# Side-chain requirements at an antibody interface with a DUF3572 protein

The target, a DUF3572 domain-containing protein from Alphaproteobacteria, poses a problem of mixed chemistry. Its site combines nonpolar helical surfaces with charged side chains and exposed backbone, so an antibody Fv must bury the former while satisfying or hydrating the latter.

Target: MKAEEAETIAIRALAFIASDPEALNGFLRMTGIAPETLAPRAGDPEILGGVLDFLLGNESRLLAFSESEGLDPRLPAAARRALPGADIGDEWSGA

Starting Fv: VH: EVQLVESGGGLVQPGGSLRLSCAASGFTISDQTMSWVRQAPGKGLEWVATIKGGRGSTYYLDSVKGRFTISRDSSKNTLYLQMNSLRAEDTAVYYCAPNQGGVPDYWGQGTLVTVSS VL: DIQMTQSPSSLSASVGDRVTITCKASQNIFLSLAWYQQKPGKAPKTLIYLVTILETGVPSRFSGSGSGTDFTLTISSLQPEDFATYFCLQNIIGLKTFGQGTKVEIK

Predicted structure:
């Protein structure tokens, strides 16, 4: 999967999460991101990787996102591997 | 390649009914969250109803709840809005749109509904 | 209900001007804010979502900023094709609310 395609999937995932305050608060707690800094950084690949990590950590939320967007539920995992912080030689993984 | 064509609008008396259709091509309508948005002549945009992809949970603007029903038919790849007990304030152009990430993304051309005695 | 209030209701500007349009939410909507452009007789077109993310094909002269309750759409150098009405939309679960619109007229 190309990085550009992965970023698009992750941006759609962020929009899905942001429309649900409980999900958004869960994401902010998991990542420690200050809410006021999220919008200026919404396109940053590191932020987008964290969005997919949050989504992939909850099967119900992953399936709800995939269903809502008409996506194969395996695509978010493929997208995560194409973004920074994946397990492919990356020494950074969060925080 | 995504195309949405609304139809079924027209002139109707108060208290009457209409069924709007939105024929989709380029994607499977039941896989997408779909919305109806309306615009009264010379006025702004107003969200009316949403049906989520998959299981099809529905959400409505308070002023249309109980009068309007959003639905879809997967075999025809078509979204519907059944409008009952129509009122003058329902007069508008009605658009259908898929919601990507919770926002309307592509819009049809609209169909005009006029509620007038 | 979350109410969205746009300012100004209309404006006139010259080609090349910097134009700003504001949208205020009656309560915190986090980053669930989008901007739409509508030309006369046409369906609306998405410009920006998640406050700052440009939709594919939208010129880079459009930008969005803000958070929480106060949001801004900026056109850095107005072009003749930017004559339109602009709407904000909040998209918190259960209810979607548009602002009343801002009409941009080119002198």
């Amino acid at each position: 999967m190309k990085a550009e395609e992965a970023e698009t999937i992750a941006i759609r995932a962020l929009a899905f999460i942001a429309s649900d305050p409980e999900a958004l608060n869960g994401f902010l707690r998991m990542t420690g991101i200050a809410p006021e800094t999220l919008a200026p950084r919404a396109g940053d690949p590191e932020i987008l990787g964290g969005v997919l990590d949050f989504l992939l950590g909850n099967e119900s939320r992953l399936l709800a996102f995939s269903e809502s967007e008409g996506l194969d539920p395996r695509l978010p995992a493929a997208a995560r591997r194409a973004l920074p912080g994946a397990d492919i030689g990356d020494e950074w993984s969060g925080a | 390649e995504v195309q949405l064509v609304e139809s079924g609008g027209g002139l109707v008396q108060p208290g009457g009914s209409l069924r709007l259709s939105c024929a989709a091509s380029g994607f499977t309508i039941s896989d997408q969250t779909m919305s109806w948005v309306r615009q009264a002549p010379g006025k702004g945009l107003e969200w009316v109803a949403t049906i989520k992809g998959g299981r099809g949970s529905t959400y409505y603007l308070d002023s249309v709840k109980g009068r309007f029903t959003i639905s879809r038919d997967s075999s025809k790849n078509t979204l519907y809005l059944q409008m009952n007990s129509l009122r003058a304030e329902d007069t508008a152009v009605y658009y259908c749109a898929p919601n990507q990430g919770g926002v309307p993304d592509y819009w049809g051309q609209g169909t005009l509904v006029t509620v007038s005695s | 209900d979350i109410q969205m209030t746009q300012s100004p209701s209309s404006l006139s500007a010259s080609v090349g001007d910097r134009v700003t349009i504001t949208c205020k939410a009656s309560q915190n909507i986090f980053l669930s804010l989008a901007w739409y452009q509508q030309k006369p007789g046409k369906a609306p077109k998405t410009l920006i979502y998640l406050v700052t993310i440009l939709e594919t094909g939208v010129p880079s002269r459009f930008s969005g900023s803000g958070s929480g309750t106060d949001f801004t759409l900026t056109i850095s150098s107005l072009q003749p094709e930017d004559f339109a009405t602009y709407f904000c939309l909040q998209n918190i679960i259960g209810l979607k609310t548009f602002g009343q619109g801002t009409k941009v007229e080119i002198k």

All structures are predicted, and each effect reflects a computed assessment of the interface rather than a measurement. Numbering is sequential within each chain, and VH or VL marks binder residues. Each step is compared with the reference, the best design up to that point.

## VL CDR-L1 and CDR-L2

The first step combines VL Leu31Ile and VL Ile53Leu, and the modelled interface improves. Ile31 keeps its predecessor's contacts with target Ala18, Leu38 and Ala39 and also reaches Leu14. Leu53, like the isoleucine before it, rests against target Ile11 and Ala42. Shifting the branch points may fit these nonpolar surfaces better, although neither replacement is tested alone. Both enter the reference.

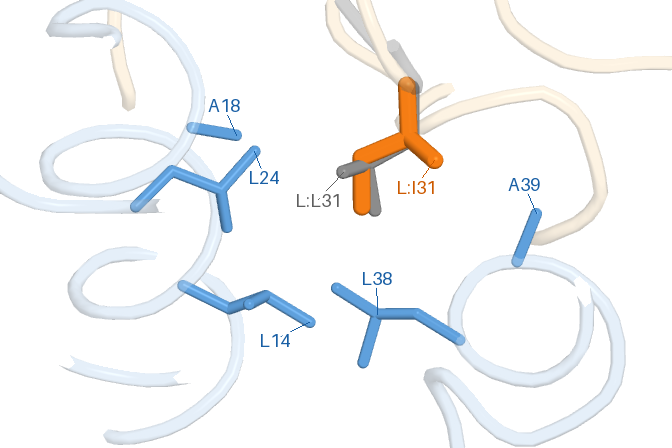
VL Leu31Ile near target Leu14, Ala18, Leu24, Leu38 and Ala39, with the old side chain gray, the new one orange and target residues blue. Throughout, dashed lines are the polar contacts of just the one model drawn; the text follows the consensus of the predictions, so the two can differ.

## VH CDR-H2

VH Gly54Ser is favored by the calculation and is carried forward. Serine adds a hydroxyl near an acidic side chain, but like glycine it only grazes target Glu67, so the contacts do not explain the gain.

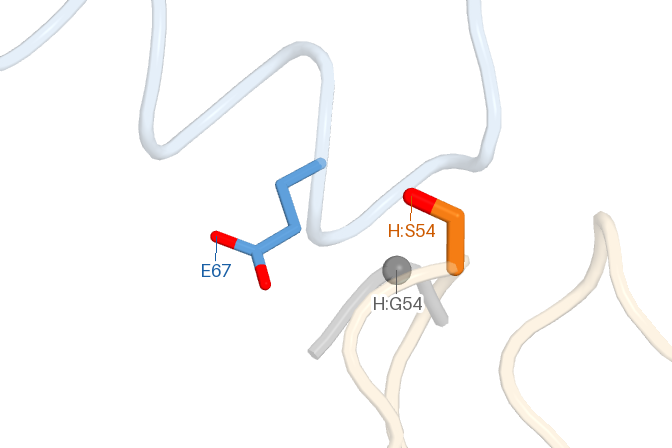
VH Gly54Ser beside target Glu67, with the old binder laid onto the new pose.

## VL framework, CDR-L3 and CDR-L2

With VL Tyr49Phe and VL Ile92Phe together, the modelled interface deteriorates. Framework position 49 still meets target Ile11, and position 92 still meets target Ser19 and Pro21. Nearby, however, VL Phe30 loses target Pro21, VL Ile93 loses target Asp20, and VL Ser32 loses its hydrogen bond to the target Ser19 backbone. The ring at 92 may displace its neighbors, but the two replacements cannot be separated.

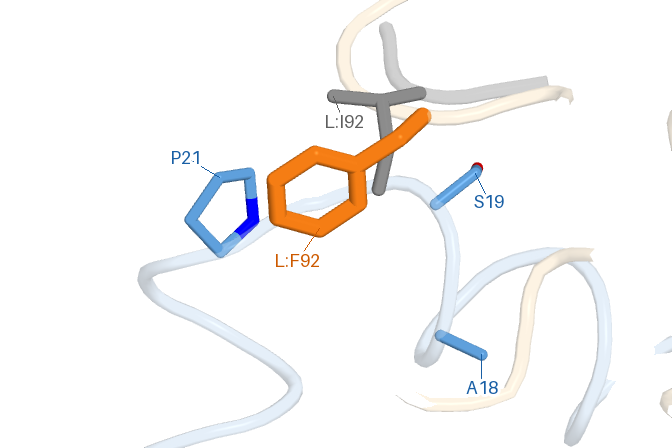
VL Ile92Phe near target Ala18, Ser19 and Pro21.

VL Leu53Asn is far inferior by the score. Leucine covers target Ile11 and Ala42, whereas the asparagine variant yields no reliable bound structure. A polar amide is presumably a poor match for this hydrocarbon surface.

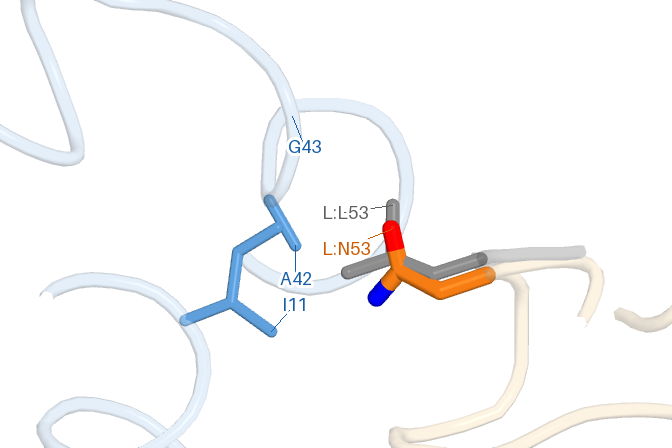
VL Leu53Asn near target Ile11, Ala42 and Gly43.

## VH CDR-H2 and VL CDR-L3

The calculation disfavors VH Gly53Thr. Glycine lies at the fringe of target Glu67; threonine hydrogen-bonds to that residue's backbone, but VH Arg55 stops packing against it. A side chain here may disturb the loop by more than the new bond repays.

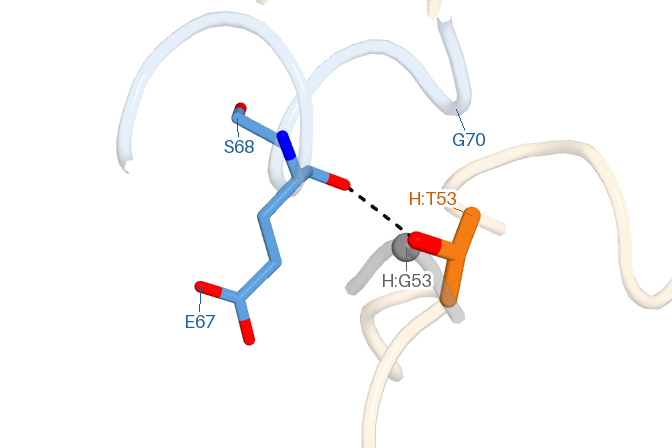
VH Gly53Thr near target Glu67, Ser68 and Gly70.

VL Ile93Lys is superior by the score and joins the reference. Lysine preserves the main-chain hydrogen bond with target Ser19 and the contact with Pro21. Packing against target Asp20 disappears, as do the bonds from VL Ser32 to the target Ala18 and Ser19 backbone. A positive charge may suit the surroundings of Asp20, but no salt bridge appears, and the contacts leave the gain unexplained.

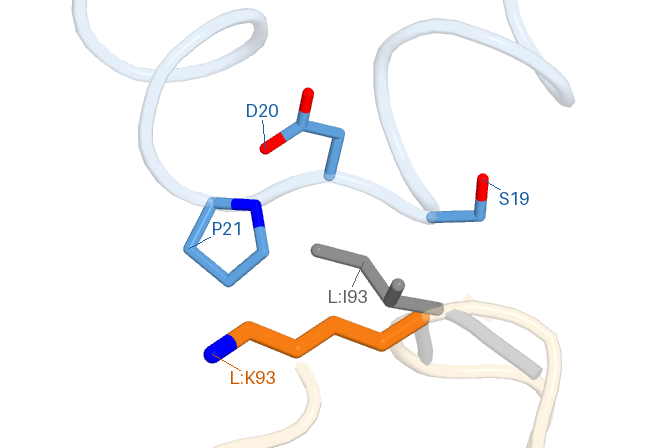
VL Ile93Lys near target Ser19, Asp20 and Pro21.

For VH Gly53Leu, the modelled interface deteriorates. Leucine packs against target Glu67, where glycine only brushes Glu67 and Ser68. Since polar and nonpolar replacements both fare worse, this position may need glycine's small size or backbone freedom.

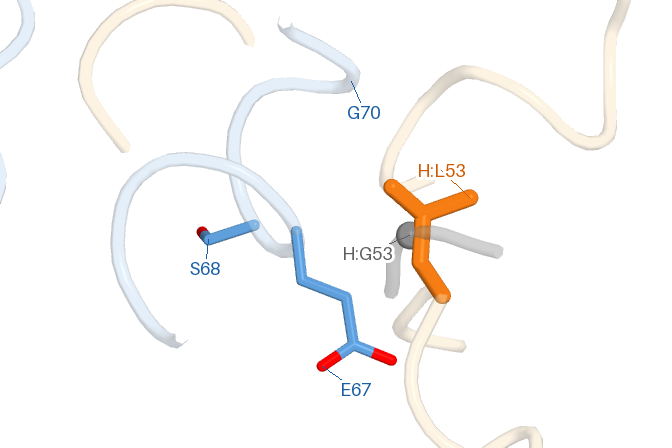
VH Gly53Leu near target Glu67, Ser68 and Gly70.

## VH CDR-H1

VH Thr33Gly leaves the modelled interface essentially unchanged, and the reference keeps threonine. The hydrogen bond to the target Ser68 backbone is lost, and glycine makes no persistent contact. That bond apparently contributes little, perhaps because water can substitute for it.

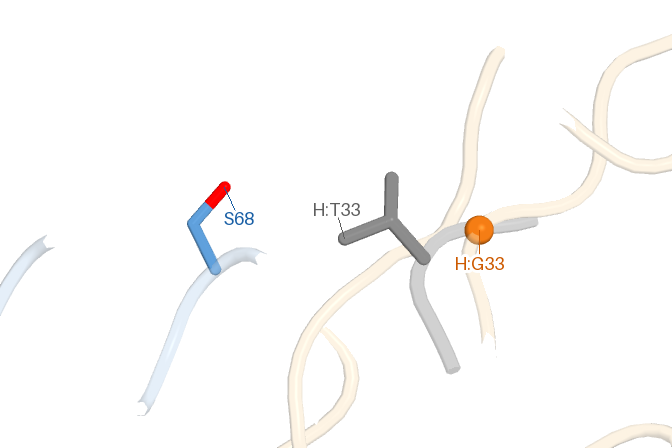
VH Thr33Gly beside target Ser68.

## The VL loops

VL Ile92Val is strongly disfavored by the calculation. Isoleucine spans target Ser19 and Pro21, while valine, one carbon smaller, retains only Pro21. VL Ser32 regains its bond to the target Ala18 backbone without rescuing the design. The extra reach of isoleucine appears to matter.

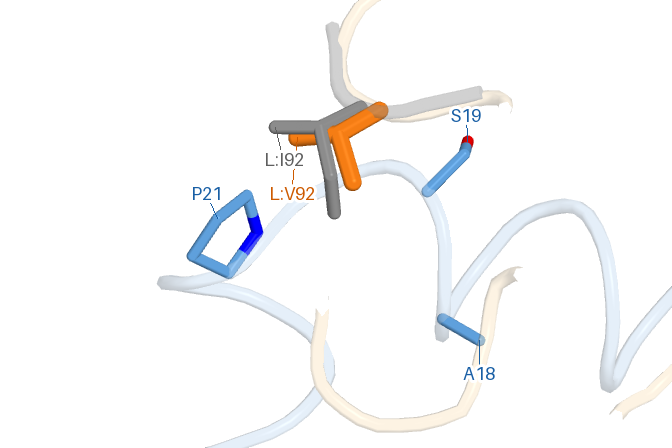
VL Ile92Val near target Ala18, Ser19 and Pro21.

Pairing VL Thr52Ser with VL Ile92Ala makes the modelled interface deteriorate sharply. In the reference, Thr52 contacts target Ala39 and hydrogen-bonds to its backbone, while Ile92 covers target Ser19 and Pro21. The variant cannot be placed on the target with confidence. Given the valine result, truncation at 92 could suffice, so the effect of Ser52 remains unknown.

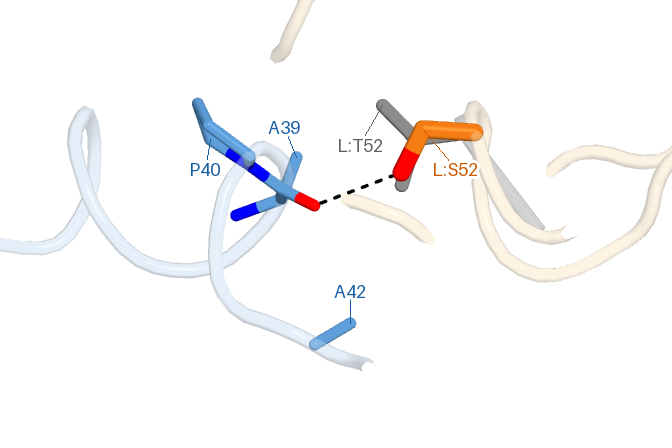
VL Thr52Ser near target Ala39, Pro40 and Ala42.

By the score, VL Leu53Gly is far inferior. Removing the side chain gives up target Ile11 and Ala42 and leaves no lasting contact at this position. Together with the asparagine result, this suggests a need for nonpolar bulk.

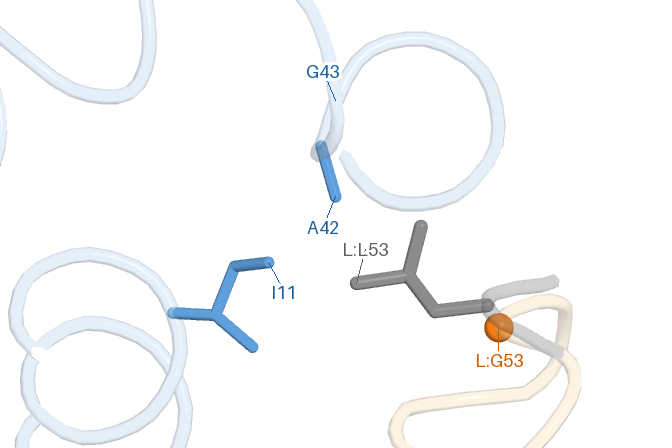
VL Leu53Gly near target Ile11, Ala42 and Gly43.

VL Asn91Leu is disfavored by the calculation. Either side chain makes only marginal contact with target Ser19. Backbone-directed hydrogen bonds actually appear elsewhere, from VH Gly101 to target Glu69 and from VL Ser32 to target Ala18 and Ser19, so the contacts do not account for the decline.

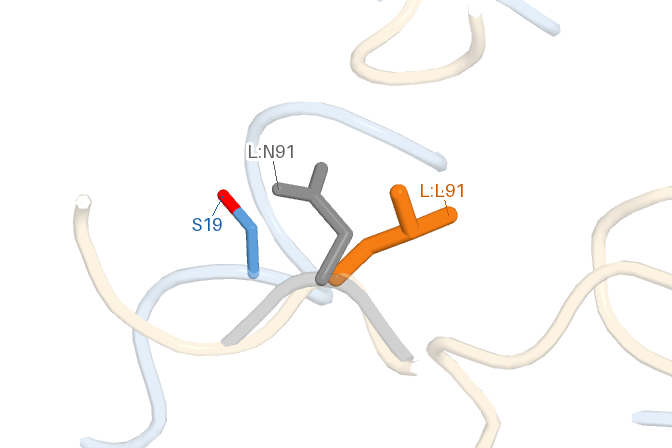
VL Asn91Leu beside target Ser19.

The modelled interface deteriorates with VL Ser32Thr. Serine skims target Ala18 and Ser19, and threonine presses against both. Its added methyl group may crowd the helix rather than fill a gap.

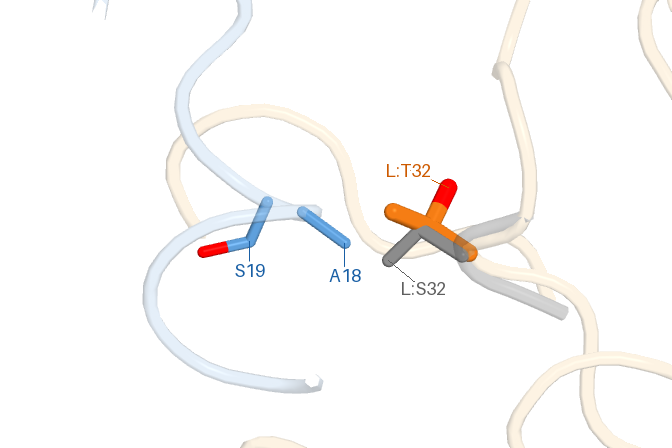
VL Ser32Thr near target Ala18 and Ser19.

## VH CDR-H2 and the CDR3 loops

The combination of VH Arg55Lys and VL Asn91Ser is inferior by the score. Lysine keeps the charge and the packing against target Glu67 but loses the backbone hydrogen bond to it. Ser91 remains marginal to target Ser19, and VL Ser32 recovers its bonds to the target Ala18 and Ser19 backbone. Either replacement could be responsible.

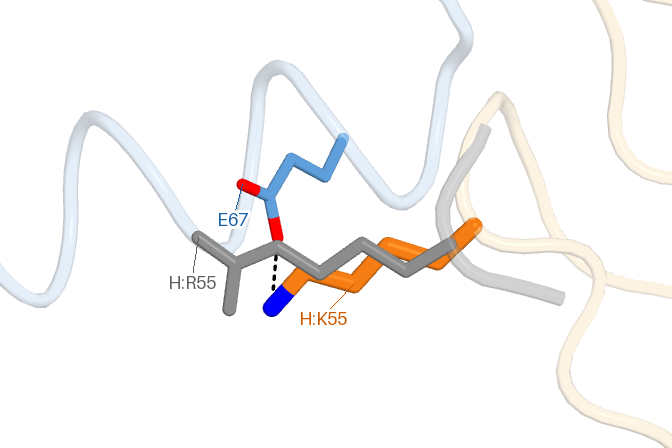
VH Arg55Lys beside target Glu67.

With VH Val103Phe, the modelled interface improves, and the replacement is kept. Valine has no consistent target contact, and phenylalanine only just reaches target Ala15. Elsewhere, VH Ser54 gains a hydrogen bond to target Glu67, and the VH Gly101 backbone gains one to target Glu69. The ring may therefore act indirectly, by settling the VH loops against the target.

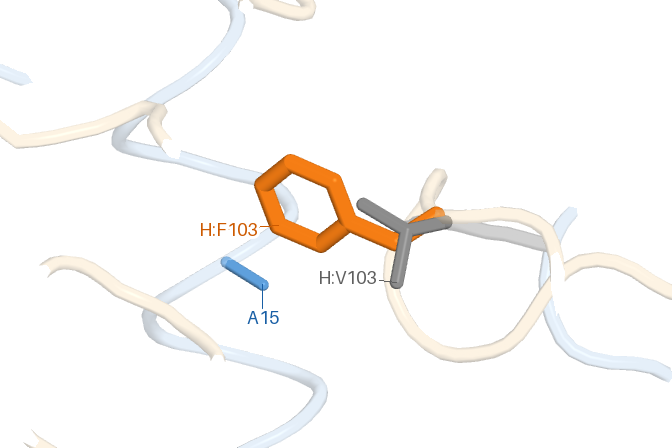
VH Val103Phe beside target Ala15.

## The complete interface

The best design carries VH Gly54Ser and Val103Phe with VL Leu31Ile, Ile53Leu and Ile93Lys. It is far superior to the starting Fv by the score, and its interface is predicted with confidence.

Final Fv: VH: EVQLVESGGGLVQPGGSLRLSCAASGFTISDQTMSWVRQAPGKGLEWVATIKGSRGSTYYLDSVKGRFTISRDSSKNTLYLQMNSLRAEDTAVYYCAPNQGGFPDYWGQGTLVTVSS VL: DIQMTQSPSSLSASVGDRVTITCKASQNIFISLAWYQQKPGKAPKTLIYLVTLLETGVPSRFSGSGSGTDFTLTISSLQPEDFATYFCLQNIKGLKTFGQGTKVEIK

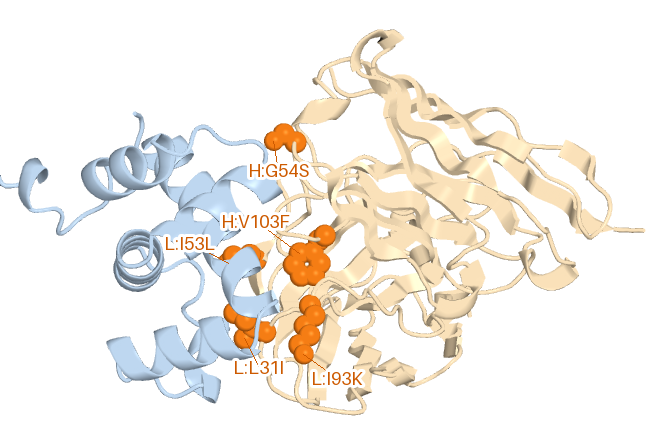
The final complex, with the target pale blue, the binder pale orange and side chains that differ from the start as orange spheres.

The predictions favor aliphatic side chains of well-matched size on the target's nonpolar surface. The clearest requirements are VL Leu53 against target Ile11 and Ala42, and VL Ile92 across target Ser19 and Pro21. VL Ile31 covers target Leu14, Ala18, Leu38 and Ala39, flanked by VL Phe30, Leu50 and Val51, which are never varied. VL Lys93 is preferred to isoleucine near target Asp20.

At the acidic edge, the favored arrangement pairs target Glu67 with a hydrogen bond from VH Ser54 and a salt bridge from VH Arg55. The VH Gly101 backbone engages target Glu69, with an aromatic residue nearby at VH 103.

The calculations argue against a polar or absent side chain at VL 53, a shorter one at VL 92, added bulk at VH 53 or VL 32, and replacing VL Asn91 with leucine. Extra contacts alone are an unreliable guide, since several disfavored variants gain hydrogen bonds or packing.